The starting design was a 64-residue helical minibinder modelled against an MG284/MPN403 family protein from an unclassified Mycoplasma. The target sequence may represent one domain of that protein.

Target: MAKNIQKMITYINLLNGENMQQNLLTEAQEKALYAQECAVVNNIFKLRDIFIKNLKSKIVNLETILRHKNDPEVSKQLEIETNKLKNDSSLVGLVLSLMKIQNSWIINKMYCDEETRYNKEWYTDYFSKTTFYKRKRDAIKEFIEIYFNYV

Starting design: SPILIAAKFFAKLYYLVLENPGKPRKELKKIFKKEFKEFKKNKKYLGEYADEIVELVEKMIEDV

Predicted starting complex, target first:
Amino acid sequence: MAKNIQKMITYINLLNGENMQQNLLTEAQEKALYAQECAVVNNIFKLRDIFIKNLKSKIVNLETILRHKNDPEVSKQLEIETNKLKNDSSLVGLVLSLMKIQNSWIINKMYCDEETRYNKEWYTDYFSKTTFYKRKRDAIKEFIEIYFNYV
Amino acid sequence: SPILIAAKFFAKLYYLVLENPGKPRKELKKIFKKEFKEFKKNKKYLGEYADEIVELVEKMIEDV
Repeated sequence: MAKNIQKMITYINLLNGENMQQNLLTEAQEKALYAQECAVVNNIFKLRDIFIKNLKSKIVNLETILRHKNDPEVSKQLEIETNKLKNDSSLVGLVLSLMKIQNSWIINKMYCDEETRYNKEWYTDYFSKTTFYKRKRDAIKEFIEIYFNYV
Repeated sequence: SPILIAAKFFAKLYYLVLENPGKPRKELKKIFKKEFKEFKKNKKYLGEYADEIVELVEKMIEDV
């Protein structure tokens, strides 16, 4: 896992090899990269939403079958699917567990916590706007780095 | 897993951004559209999630 990140860093450096005196992105390039990183994270959580929606639908279907017919294999499958939902068996859950605590807390508030995920101003109880966007940047970059290490 | 297939495609797009620093958005979008054509060939492996996942990926590319 760490070797894949190092291989990516090495590859990027090799692509810029003939121009390696200056390996820094311009401010405009970094701004554009960050915009794409935010979009990617947003879509990763939309994928998680699709997974959860379909998992809930599967659970409802299994529950319906059991109401009409007692079937031990269906009951076992219902337990499996329910545990997936309870334990956040998605890759996102693993990534959040590996992140720095403040960063994972911010990502959770932005994308997962039903009390805050739809509120674009949830952070005003905790941060100034300037501080929040600095912390968000750190959280987004850490999330992406860890997430794509596992993909 | 259908979700992992989509996640791998997002990783591929992210690495393409990293590999092409400074490339204009218009050119990057052309590259993403080419990759999306290849991704759509895997639609049959997405199962019951297929339409939702393909729509999500398509919207992501259009927002580039």

The binder met a largely helical surface with its first and third helices. Along the first, I3, A6 and F10 lay against a mostly hydrophobic patch formed by target N43, I44, L47 and F51, while A7, K8 and A11 faced target Y147, V151 and F148, respectively. Binder Y14 hydrogen-bonded to target E37, and Y15, L18 and E19 reached the target's N-terminal helix. The third helix ran from Y49 to M60 beside the target stretch from N54 back to V40.

All structures and effects described here were computed, and none was confirmed by experiment. Each mutant was made from, and compared with, the best design so far, termed the current lead.

## Mutant 1: E19R and M60V

Binder E19 rested against target Y11, and M60 against target V40 and N43. With E19R and M60V together, predicted binding was reduced. The mutant could not be placed reliably on the target, so its contacts were unknown. Either the charge reversal or valine's shorter reach may have been responsible.

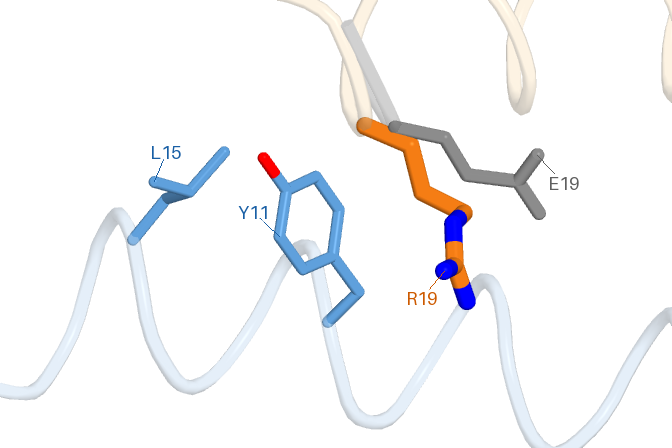
E19R near target Y11 and L15, with the old side chain in gray, the new one in orange and target residues in blue. Each close-up shows one of several predicted models, with close polar atoms joined by dashes; a bond that most other predictions lack is treated as absent in the text.

## Mutant 2: E52D and L56M

E52D shortened an acidic side chain that touched target I50, formed a salt bridge with K53 and hydrogen-bonded to N54. L56M replaced a leucine lying across target K46, L47 and I50. Computed binding went down, and no dependable complex emerged. Both substitutions preserved chemical character, suggesting that shape mattered at one position or both.

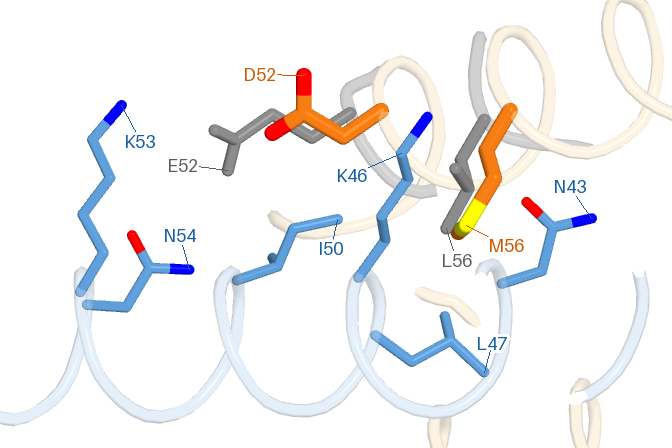
E52D and L56M with target N43, K46, L47, I50, K53 and N54.

## Mutant 3: A6K and P21S

A6K altered a small residue in contact with target L47, and P21S a loop proline that only grazed target L25 and Q29. The pair was predicted to diminish binding. The binder's position became uncertain. A long, charged lysine plausibly suited the hydrophobic L47 poorly, although the loop change could also have contributed.

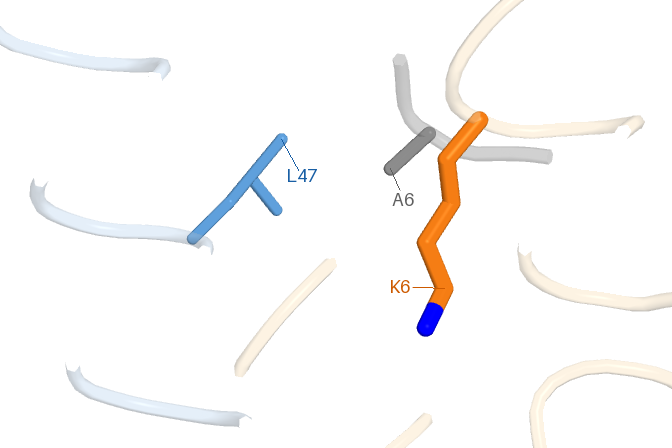
A6K beside target L47, with the mutant overlaid on the earlier design's pose.

## Mutant 4: Y49S and E52W

Y49S and E52W changed both binder residues that touched target N54, of which E52 also engaged target I50 and K53. The predicted effect was negative, with no well-defined binding arrangement. Serine offers much less surface than tyrosine, and tryptophan cannot form a salt bridge, so either loss could have counted.

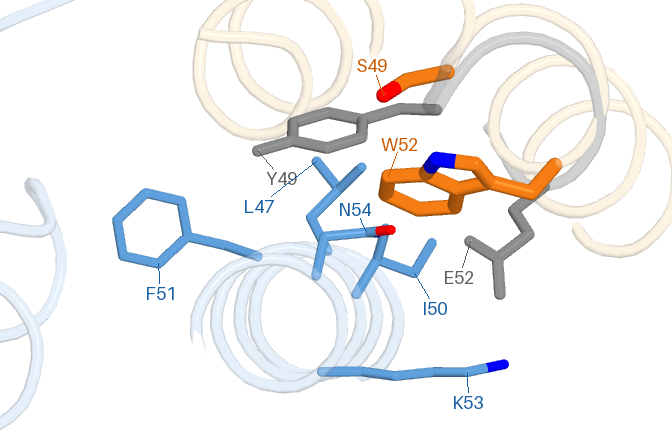
Y49S and E52W, superimposed on the earlier design's pose, with target L47, I50, F51, K53 and N54.

## Mutant 5: Y15M and L56G

Y15M removed a ring that leaned on target M8, while L56G deleted the side chain covering target K46, L47 and I50. This mutant was predicted to bind more weakly and could not be docked with confidence. Glycine provides no side-chain packing and tends to destabilize helices, making it a plausible but unproven cause.

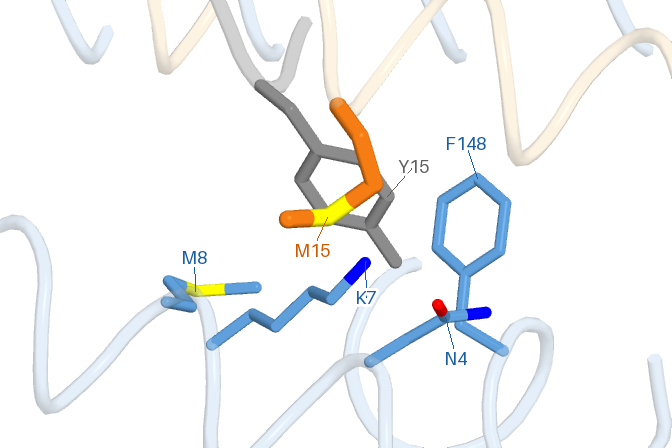
Y15M with target N4, K7, M8 and F148.

## Mutant 6: Y49R and I53N

In the third helix, Y49 contacted target N54 and I53 contacted target L47. When Y49R and I53N were introduced, computed binding went down and the interface was left unresolved. A polar amide beside L47 may have been unfavorable, as may an arginine near the target's lysines.

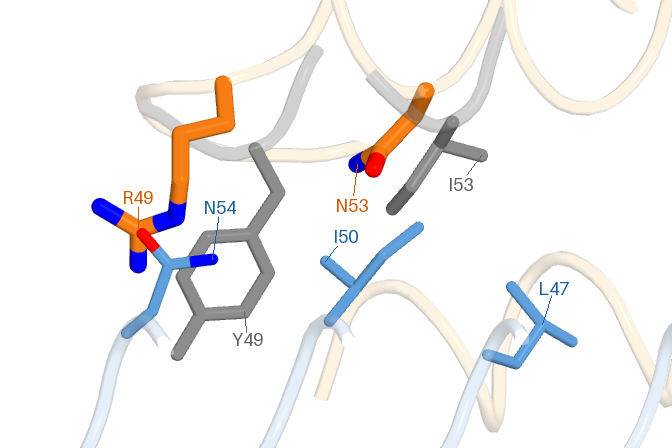
Y49R and I53N near target L47, I50 and N54, shown in the earlier design's pose.

## Mutant 7: A6I and L56Q

A6I and L56Q affected residues that shared target L47, with L56 also touching target K46 and I50. Predicted binding was reduced, and the model gave no trustworthy placement. Added bulk at position 6 and added polarity at position 56 were both reasonable explanations.

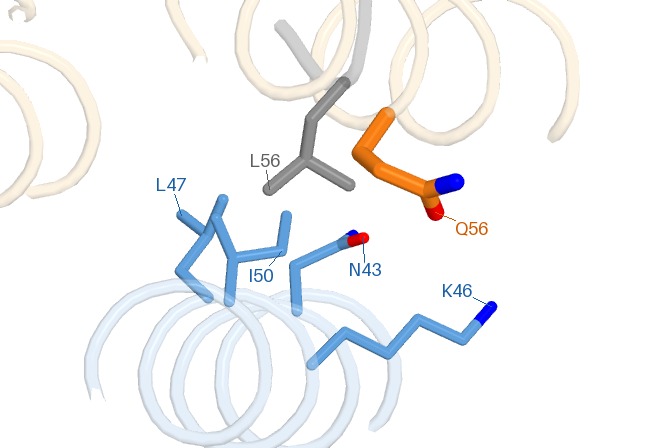
L56Q with target N43, K46, L47 and I50.

## Mutant 8: F10L and L56V

F10L replaced the ring that lay over target N43, I44 and L47, and L56V trimmed the leucine facing target K46, L47 and I50. Together they were predicted to diminish binding. No reliable contacts could be assigned. Both sites remained hydrophobic, so that property alone was apparently insufficient.

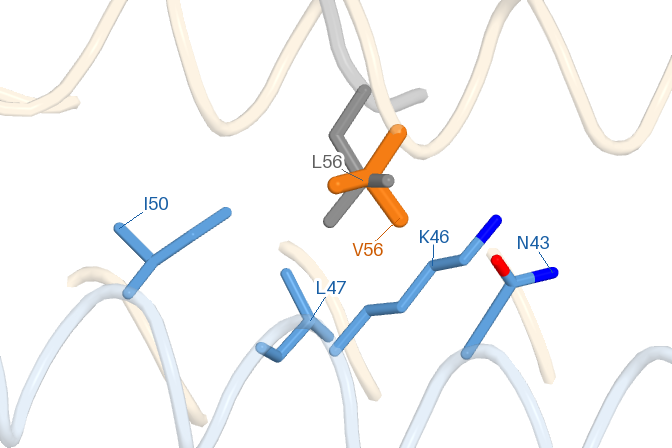
L56V facing target N43, K46, L47 and I50.

## Mutant 9: F32Y and L56I

F32Y added a hydroxyl to a second-helix residue with no consistent target contact, while L56I moved the branch point of the side chain against target K46, L47 and I50. The predicted effect was negative, and the binding orientation was uncertain. Isoleucine may have fitted less well than leucine, or the tyrosine may have disturbed the binder's own fold.

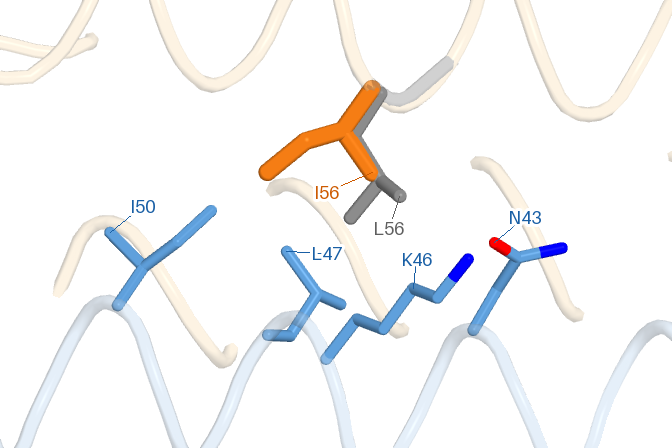
L56I with target N43, K46, L47 and I50, after overlaying the mutant on the earlier design's pose.

## Mutant 10: A6Y

The single substitution A6Y enlarged the residue adjoining target L47. The mutant was predicted to bind more weakly and yielded no convincing complex. Lysine, isoleucine and tyrosine had now all accompanied predicted losses here despite their different chemistry, suggesting little room beyond alanine's methyl group.

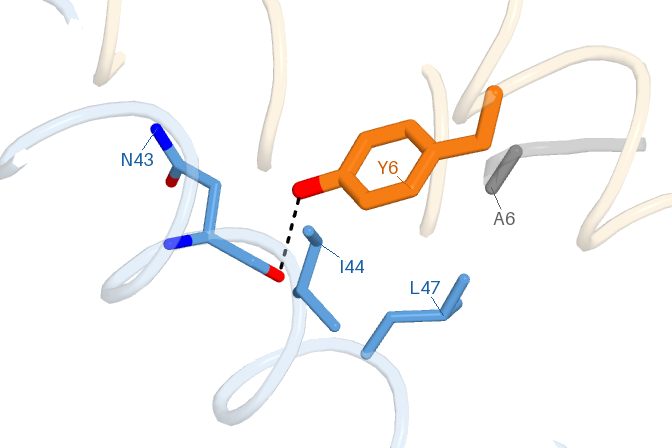
A6Y near target N43, I44 and L47.

## Mutant 11: F10Q

F10Q, also made alone, exchanged the aromatic side chain touching target N43, I44 and L47 for an amide. Computed binding went down, and the binder's location was poorly defined. Glutamine probably brought polar groups into a mostly nonpolar site where they lacked good hydrogen-bonding partners.

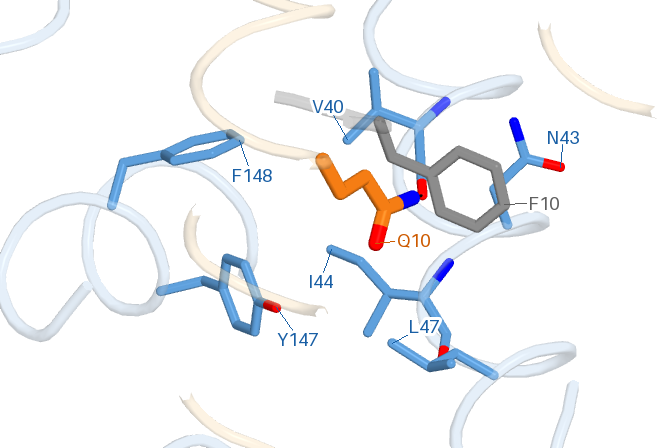
F10Q among target V40, N43, I44, L47, Y147 and F148.

## Mutant 12: F32R and L56E

F32R and L56E introduced charges at two hydrophobic positions, the first without a stable target contact and the second against target K46, L47 and I50. Predicted binding was reduced, with no credible bound arrangement. Damage to the binder's fold and loss of interface packing could not be distinguished. The starting design remained the current lead.

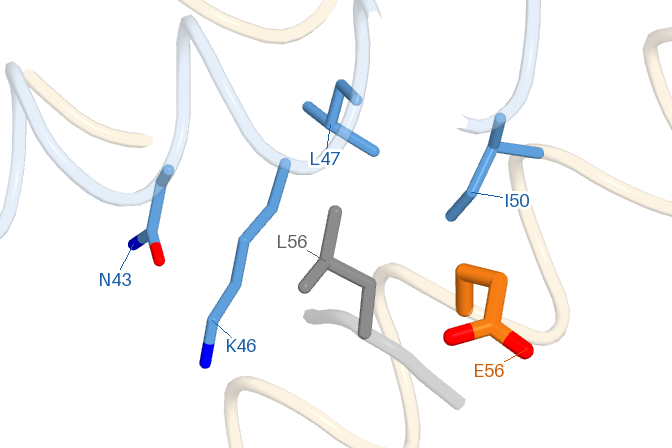
L56E alongside target N43, K46, L47 and I50.

## Mutant 13: A7H

Binder A7 touched only target Y147. The A7H substitution was predicted to boost binding by a large margin, and this mutant became the current lead.

The histidine lay against target L47, L91 and Y147 and hydrogen-bonded to Y147, although binder Y15 lost its contact with target M8. The imidazole ring probably occupied space that alanine had left empty, combining a flat packing surface with a polar nitrogen. Neighboring positions 6 and 7 thus appeared to have very different tolerances for size.

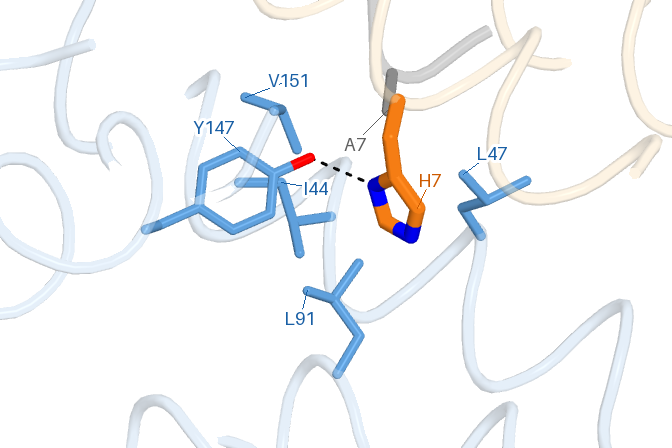
A7H with target I44, L47, L91, Y147 and V151.

## Mutant 14: E48K and I53W

In the current lead, loop residue E48 formed a salt bridge with target K58, and I53 touched target L47 and F51. With E48K and I53W, computed binding went down sharply and the complex was no longer reliably defined. Lysine may have repelled K58, and tryptophan may have crowded the hydrophobic patch, but neither was tested alone.

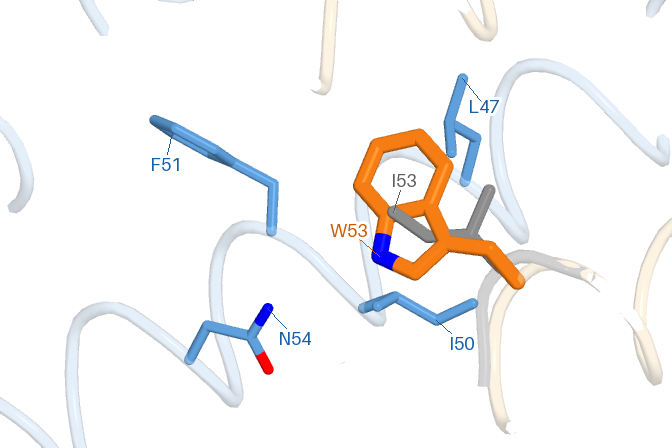
I53W near target L47, I50, F51 and N54.

## Mutant 15: L56E

L56E was next made by itself, at a leucine that still covered target K46, L47 and I50. The predicted effect was strongly negative, and no secure placement was obtained. Any attraction to K46 apparently failed to compensate for putting a carboxylate beside L47 and I50. This isolated result supported a need for hydrophobic packing at position 56.

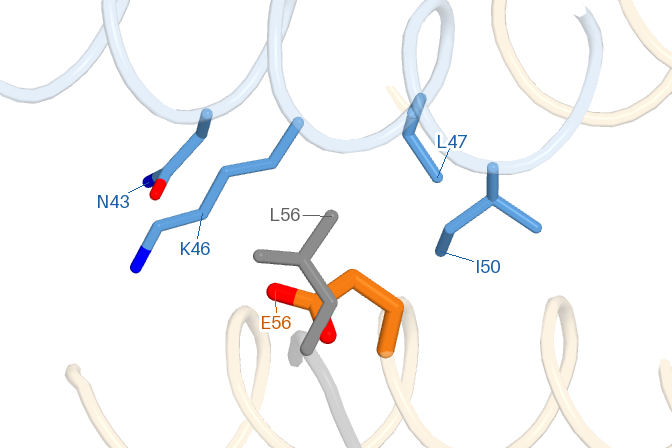
L56E with target N43, K46, L47 and I50.

## Mutant 16: F10I and I53V

F10I and I53V made two hydrophobic side chains smaller. F10 had contacted target N43, I44 and L47, and I53 target L47 and F51. Predicted binding was improved, and both substitutions joined H7 in the current lead.

I10 retained only the L47 contact, V53 merely brushed target L47 and I50, and binder P2 lost contact with target F51. These thinner contacts did not explain the gain. Smaller residues may have eased crowding around L47, although the earlier F10L mutant, which also carried L56V and lacked H7, had lost predicted binding.

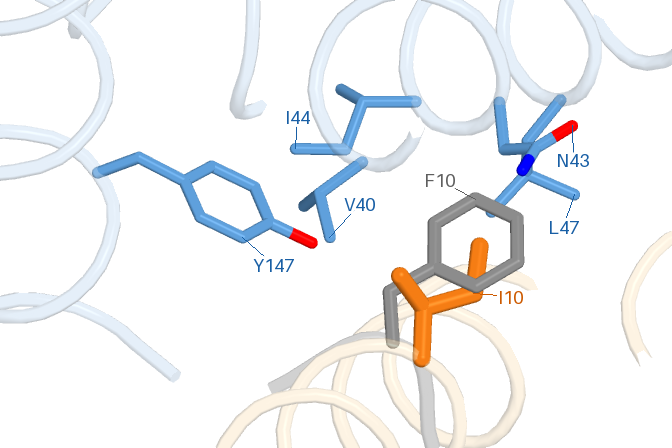
F10I among target V40, N43, I44, L47 and Y147.

## Mutant 17: H7S and M60W

H7S removed the ring that touched target L47, L91 and Y147 and hydrogen-bonded to Y147. M60W enlarged a residue that now touched only target N43. Predicted binding was essentially unchanged, and neither substitution was carried forward from this mutant.

S7 kept a hydrogen bond to Y147 but not the packing, while W60 covered target V40 and N43. Binder P2 and I10 regained target F51 and I44, respectively, and V64 made a backbone hydrogen bond with target Q36, whereas A11 lost target V151. Gains may have offset losses, or the hydrogen bond may have supplied much of what position 7 needed.

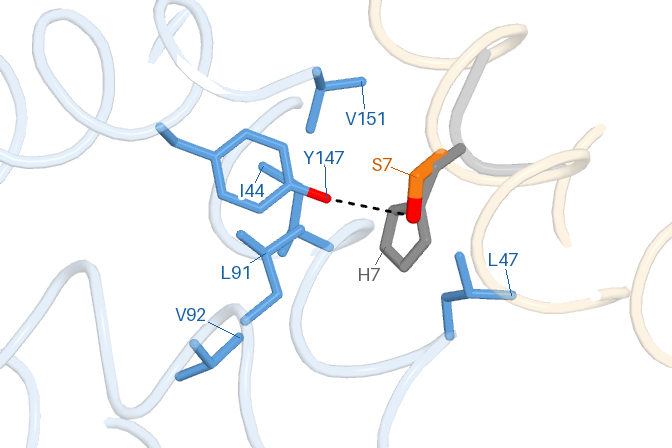
H7S with target I44, L47, L91, V92, Y147 and V151.

## Mutant 18: I3E and P21I

I3E changed a residue lying against target F51, and P21I a loop residue that had no persistent target contact in the current lead. The mutant was predicted to bind more tightly, and both substitutions were retained.

E3 still touched F51, presumably through its nonpolar stem. I21 settled against target L25 and Q29, and binder L18 gained contact with target M8. This extension of the hydrophobic interface offered a plausible explanation, though a contribution from E3 could not be excluded.

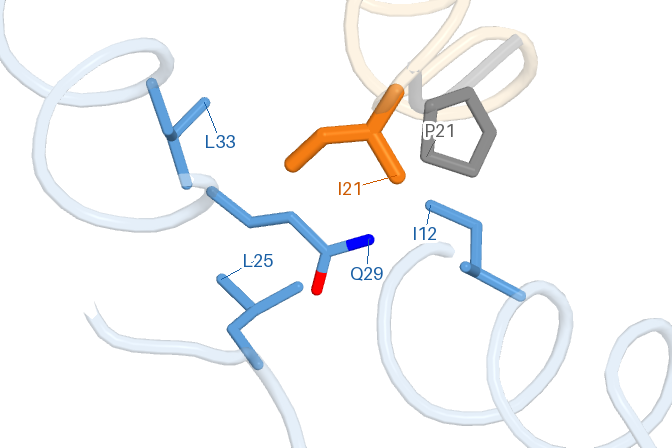
P21I near target I12, L25, Q29 and L33.

## Mutant 19: E52D and M60W

E52D shortened the glutamate engaging target I50, K53 and N54, while M60W replaced the methionine beside target N43. Computed binding went up, and this mutant became the current lead.

D52 kept the I50 contact and the K53 salt bridge but lost the hydrogen bond to N54. W60 spanned target V40 and N43, and its broad ring may have covered that surface better. Neither could be credited alone: with other partners and in earlier backgrounds, E52D had accompanied a predicted loss and M60W no change.

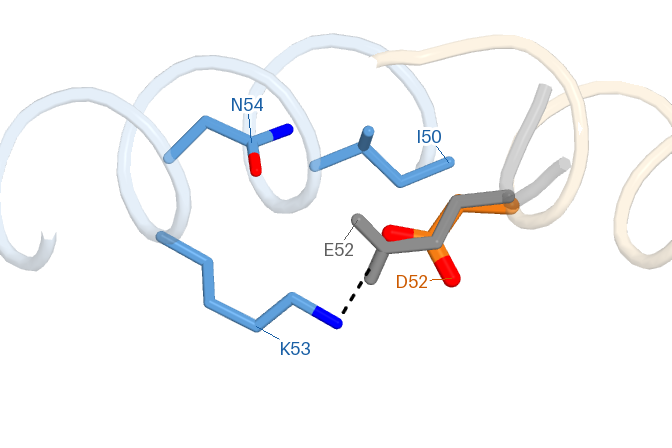
E52D with target I50, K53 and N54.

## The final design and the target's preferences

The best design overall carried I3E, A7H, F10I, P21I, E52D, I53V and M60W. Its predicted binding was greatly improved over the start, and its interface was modelled with confidence.

Final design: SPELIAHKFIAKLYYLVLENIGKPRKELKKIFKKEFKEFKKNKKYLGEYADDVVELVEKWIEDV

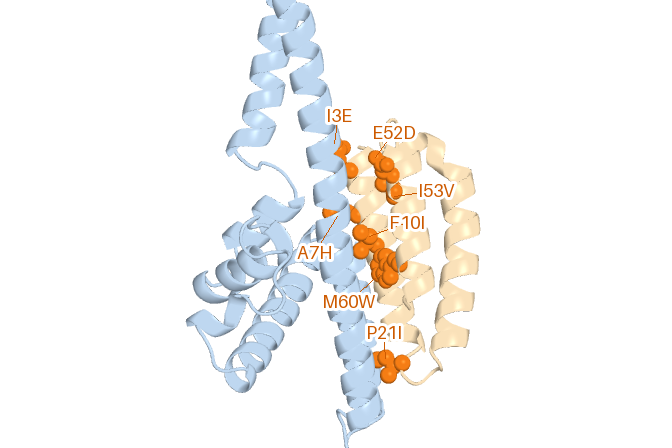
The final complex, with the target in pale blue, the binder in pale orange and side chains that differ from the start as orange spheres.

The predictions favored a closely fitted, mostly hydrophobic interface centered on target L47. The clearest gain came from histidine at binder position 7, which reached target L47, F51 and L91 in the final model and hydrogen-bonded to Y147. Around it, the preferred residues were a small alanine at position 6, a nonpolar isoleucine at 10 (accompanied by valine at 53), and leucine at 56 across target K46, L47 and I50. Every mutant that replaced A6 or L56 lost predicted binding, though most carried a second substitution.

Toward the edges, the favored combinations included an acid at position 52 for target K53, isoleucine at 21 for target L25 and Q29, and tryptophan at 60 for target V40 and N43. Binder A11 and Y14 also lay against target F148, with Y14 hydrogen-bonding to target E37, but neither was varied.

The predictions argued most directly against bulk at position 6, a polar amide at 10 and a negative charge at 56. On weaker evidence from paired substitutions, they also disfavored a very large or polar residue at 53 and a positive charge at 48 or 49, near the target's lysines.